Designing a minibinder against a SEC-C domain-containing protein from Bacillota

Target sequence: MLEVLSEEHKLTIENTKRAIAETYYALGDKEKCDSLFTGWLDEDPYWGWGYIGWSDCYGFGTNKIKPDQTRAEEIIRIALEKKDVREREDVLMRGAEIYEESGQIEKAKELEREMKRLRKQANTLIKPVKVGRNDLCPCGSRKKYKKCCGQN

Starting binder, 89 residues: SEEEEAEKAFLKEAKALFKEFKDIDEEEILEALKKIAKEENGADNAEEVIEFFPGYRLSRSDNPRDRRQILFQPILKLLFLRYLQAAES

The site is largely helical. The binder's first and fourth helices cover a target stretch that includes Thr12, Thr16, Ala19, Ile20 and Tyr24, while a binder loop reaches target Phe60, Met93 and Glu97. All structures and binding outcomes here are computed predictions, not measurements.

Candidate 1 is L11F/K15P/R57K. In the first helix, binder Leu11 touches target Ile13 and Thr16, and Lys15 touches Thr12; loop residue Arg57 rests against target Phe60. The modelled interface improves, and all three replacements are kept. Phe11 lies against target Thr16, Lys17 and Ile20, Pro15 stays on Thr12, and Lys57 only grazes Phe60. The larger ring may cover the target helix better, though its contribution is not isolated.

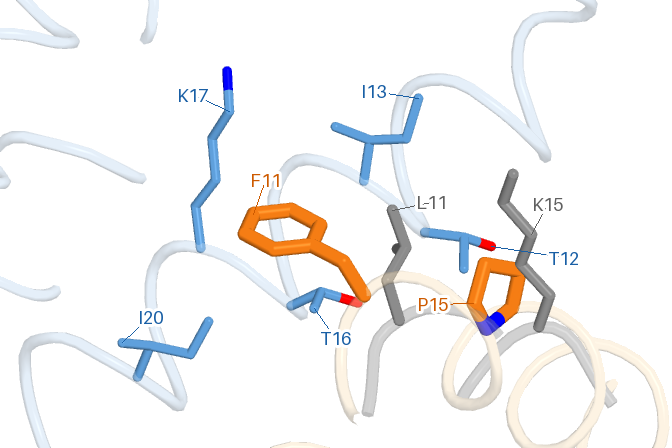
L11F/K15P beside target Thr12, Ile13, Thr16, Lys17 and Ile20, with old side chains gray, new ones orange and target residues blue. Only one of the repeated predictions is pictured each time, with dashes for its possible hydrogen bonds; the text follows the consensus of the predictions, so the two can differ.

Candidate 2, P54R/D66Y/K77G, changes a loop proline touching target Phe60, an aspartate close to target Asp90, and a lysine salt-bridged to target Glu22. Predicted affinity decreases sharply, and no reliable pose emerges. Losing the salt bridge and placing flexible glycine in a helix are both plausible causes.

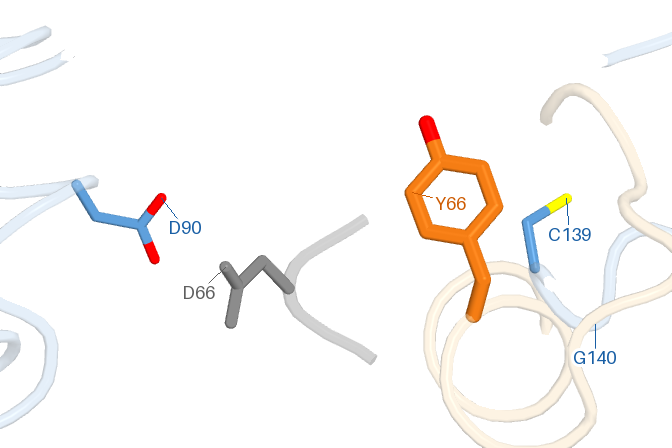
D66Y superposed on the earlier pose, near target Asp90, Cys139 and Gly140.

Candidate 3 is E7R/P15A/Q73K. Binder Glu7 pairs with target Lys32 and hydrogen-bonds to Tyr24, Pro15 touches target Thr12, and Gln73 hydrogen-bonds to target Glu22 and the Asn15 backbone. Predicted binding is greatly reduced, with the binder's placement uncertain. The new positive charges may be repelled by target Lys32 and Arg18.

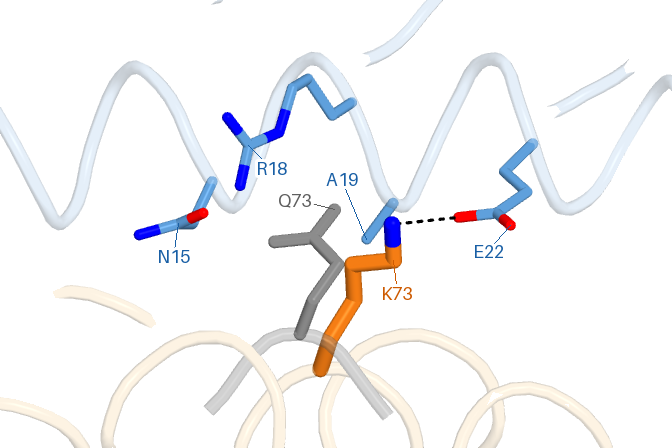
Q73K with target Asn15, Arg18, Ala19 and Glu22.

Candidate 4 combines A14G/R82E. Binder Ala14 sits against target Thr16, while Arg82 has no lasting contact. Predicted binding is essentially unchanged, and neither replacement is kept. Gly14 only brushes Thr16 and Glu82 stays clear, so the alanine's small contact seems dispensable here.

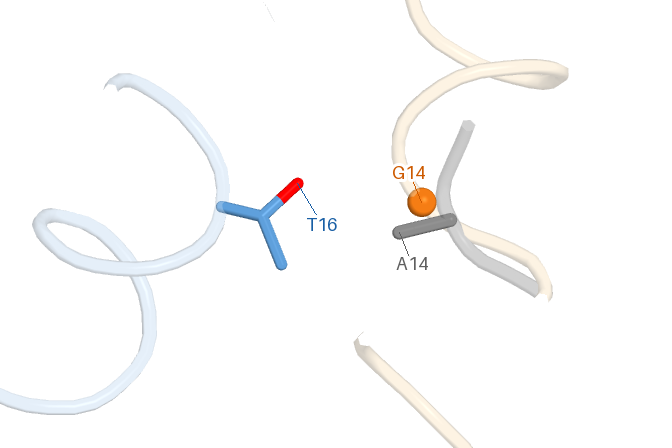
A14G beside target Thr16.

Candidate 5 is E3F/P54M/L81Y. Binder Glu3 touches target Tyr24 and pairs with Lys32, Pro54 meets target Phe60, and Leu81 meets target Leu27. The modelled interface deteriorates badly, leaving no dependable pose. A lost charge pair, a looser loop or crowding by tyrosine could each be responsible.

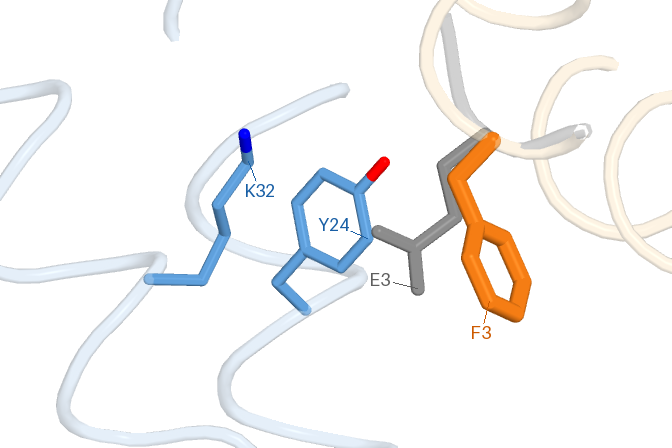
E3F with target Tyr24 and Lys32.

Candidate 6, E3F/P54L/L84V, alters the same binder glutamate and proline, along with Leu84, which lies against target Tyr24. Predicted affinity decreases steeply, and the model cannot place the binder with confidence. The changes shared with candidate 5 cast suspicion on losing Glu3 or Pro54, without separating them.

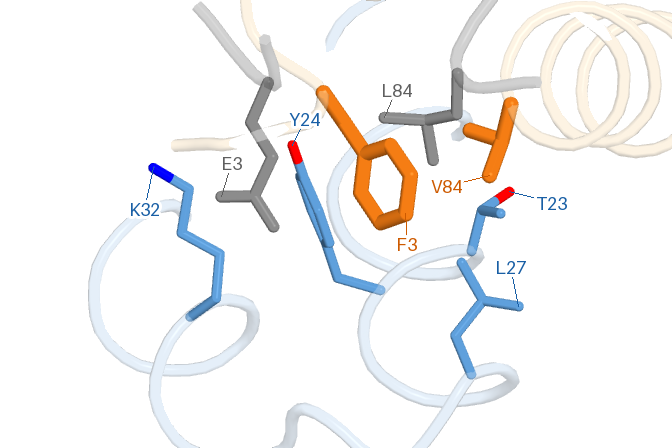
E3F/L84V near target Thr23, Tyr24, Leu27 and Lys32.

Candidate 7 is R60D/L84W. Binder Arg60 touches target Met93 and forms salt bridges with Glu97, Glu100 and Glu112; binder Leu84 contacts target Tyr24. Predicted binding is severely reduced, and the pose is unresolved. Aspartate facing three glutamates probably turns attraction into repulsion, although the bulky tryptophan may also matter.

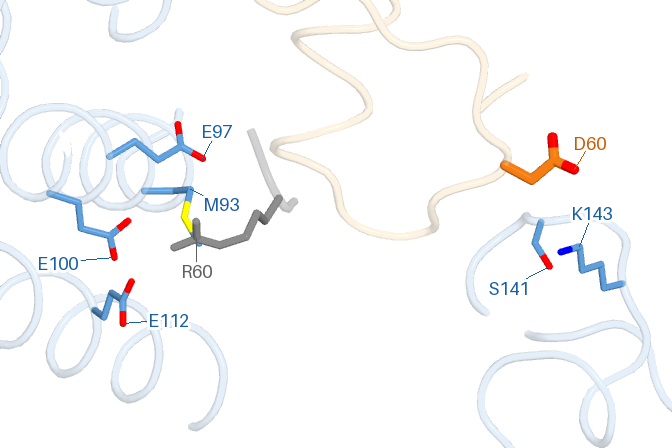
R60D overlaid on the earlier pose, with target Met93, Glu97, Glu100 and Glu112.

Candidate 8 brings F18Q/V49I. Binder Phe18 rests on target Thr12, and Val49, in the third helix, makes no consistent contact. Predicted affinity increases, making this the best design so far. Gln18 hydrogen-bonds to target Asn15, Thr16 and the Thr12 backbone, binder Pro15 moves to target Ile13, and binder Lys19 bonds to target His9. Ile49 stays out of contact, so the likelier explanation is that an amide suits this polar patch better than a ring.

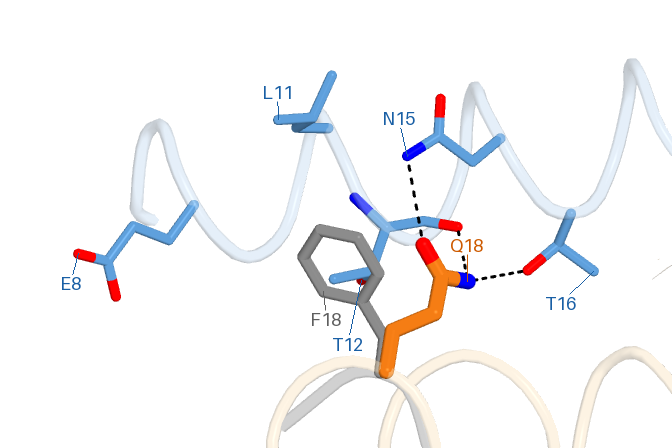
F18Q among target Glu8, Leu11, Thr12, Asn15 and Thr16.

Candidate 9 is F10M/Y56K. Binder Phe10 covers target Thr16, Ala19 and Ile20, and Tyr56 hydrogen-bonds to target Glu22. The modelled interface deteriorates drastically, with no trustworthy pose. Flexible methionine may fill the patch less well than a ring, but the tyrosine is lost too.

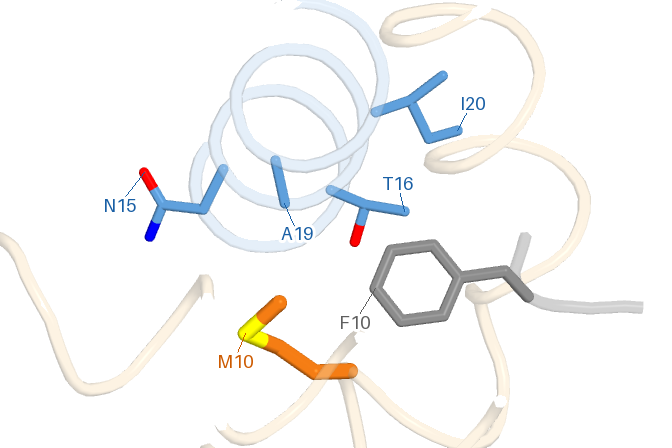
F10M placed on the earlier pose, beside target Asn15, Thr16, Ala19 and Ile20.

Candidate 10, A14G/N63R, changes the alanine against target Thr16 and a loop asparagine that grazes target Asp90. Predicted binding is much reduced, and the binder finds no convincing position. Since A14G was tolerated in candidate 4, Arg63 is the stronger suspect, though the background has changed and the contacts offer no explanation.

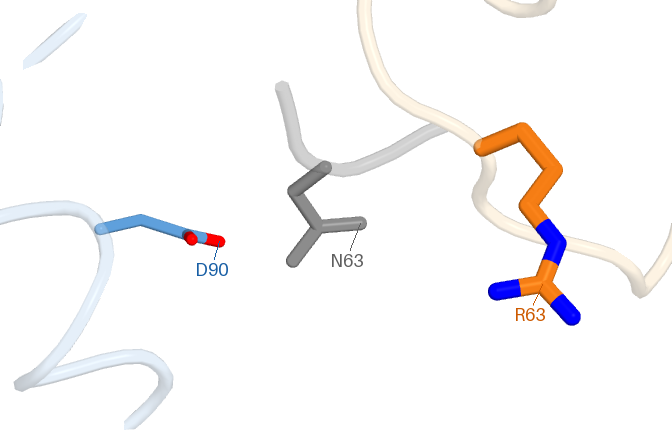
N63R superposed on the earlier pose, near target Asp90.

Candidate 11 is E7Q/F10Y/N63H. Binder Glu7 engages target Tyr24 and Lys32, Phe10 covers target Ala19 and Ile20, and Asn63 lightly meets target Asp90. Predicted affinity decreases greatly, with no well-defined pose. Although the replacements look mild, they remove a charge partner and add a hydroxyl at a mostly nonpolar patch; either might be costly.

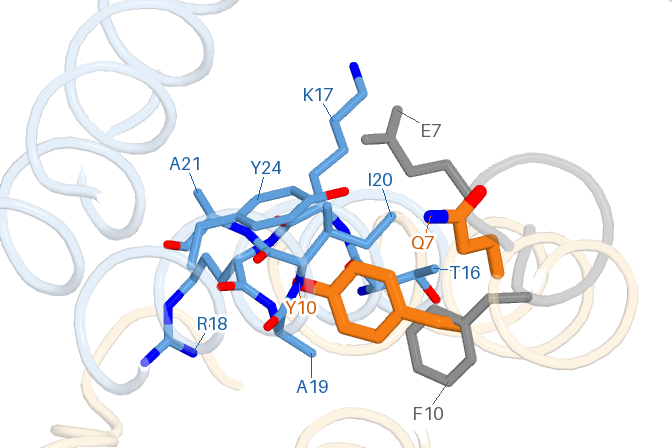
E7Q/F10Y overlaid on the earlier pose, with target Thr16, Ala19, Ile20 and Tyr24.

Candidate 12 pairs F52E/D66I. Binder Phe52 has no persistent contact, while Asp66 sits near the like-charged target Asp90. The modelled interface improves, and both replacements go forward. Ile66 lies against target Glu89 and Asp90, Glu52 skims target Ala26, Thr62 and Lys64, and binder Ser61 gains contact with target Met93. Relief of charge repulsion is a plausible reason, though neither replacement is tested alone.

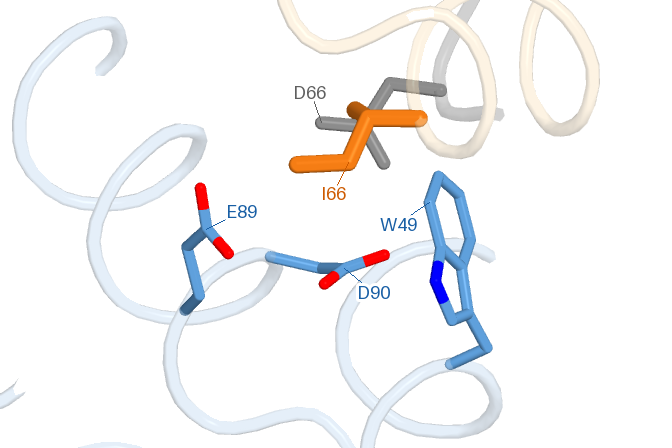
D66I with target Trp49, Glu89 and Asp90.

Candidate 13 is A14G/Y56K. Binder Ala14 touches target Thr16, while Tyr56 now has no regular contact. Predicted binding is heavily reduced relative to candidate 12. The binder shifts, neither new residue holds a contact, and binder Glu3 and Glu7 lose target Lys32 and Ile20, respectively. Glycine may loosen the first helix in this background, but Lys56 could contribute.

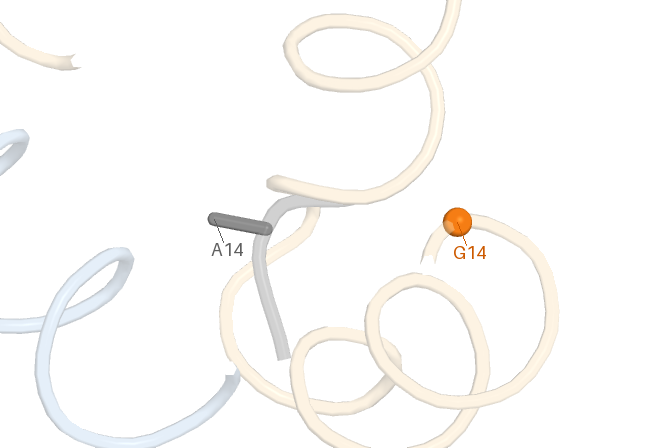
A14G, with the previous binder superposed on this candidate's pose and no target residue near enough to draw.

Candidate 14, Y56K/Q69D, replaces that tyrosine and binder Gln69, which hydrogen-bonds to target Asn15 and touches Trp49. Predicted affinity decreases. Asp69 keeps the Trp49 contact and gains a salt bridge to target Arg18, but the Asn15 bond disappears, as does binder Gln73's bond to target Glu22. The salt bridge may not repay those losses, or Lys56, which remains out of contact, may carry its own cost.

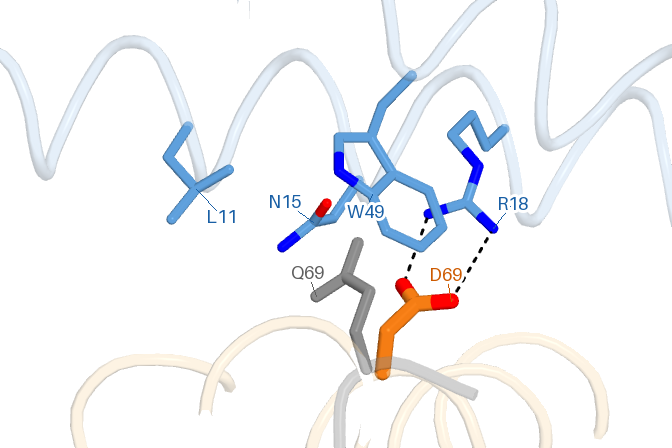
Q69D among target Leu11, Asn15, Arg18 and Trp49.

Candidate 15 is N63R/Q69D. Binder Asn63 grazes target Glu89 and Arg119, and Gln69 meets target Asn15 and Trp49. The modelled interface deteriorates severely. The pose moves, neither new side chain keeps a contact, and binder Glu3, Arg60 and Ser61 lose links to target Lys32, Glu97 and Met93, respectively. As in candidate 10, Arg63 is suspect, but its effect is not isolated.

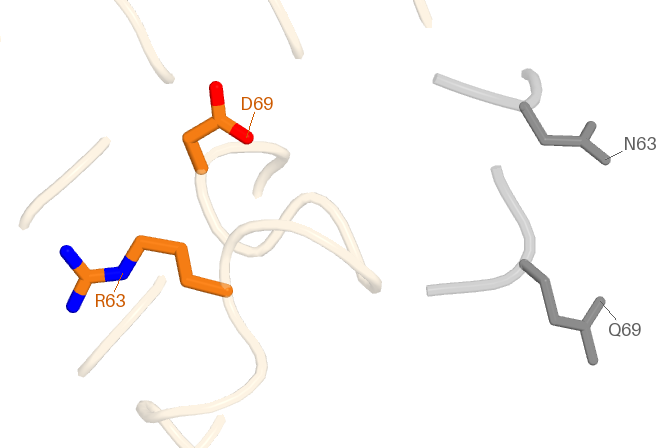
N63R/Q69D, with the previous binder overlaid on this candidate's pose and no target residue within drawing range.

Candidate 12 is the best design overall, carrying L11F/K15P/F18Q/V49I/F52E/R57K/D66I. Its interface is confidently modelled, and predicted binding is greatly improved over the start.

Final binder: SEEEEAEKAFFKEAPALQKEFKDIDEEEILEALKKIAKEENGADNAEEIIEEFPGYKLSRSDNPRIRRQILFQPILKLLFLRYLQAAES

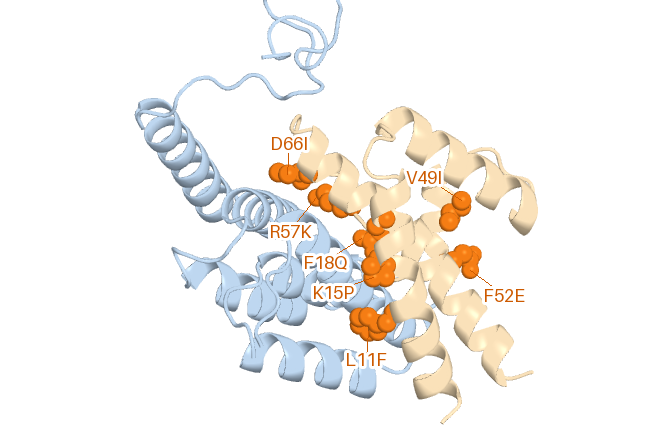
The final complex, with the target pale blue, the binder pale orange and side chains that differ from the start as orange spheres.

The predictions favor a nonpolar core, with binder Phe10, Phe11 and Phe80 around target Ile20, and Leu81 and Leu84 on target Leu27 and Tyr24. Beside it, they favor glutamines at binder positions 18, 69 and 73, all bonding to target Asn15. Charges are best kept complementary: binder Glu3 and Glu7 at target Lys32, Lys77 at target Glu22, and Arg60 at the target's Glu97 and Glu100 patch. Near target Asp90, uncharged isoleucine appears preferable to aspartate at binder position 66.

They argue against removing those charge pairs or replacing binder Phe10, Pro54, Tyr56 or Asn63, even though the last two make little contact, and they suggest caution with glycine in the binding helices. Because every candidate combines replacements, each preference for a single position remains an inference.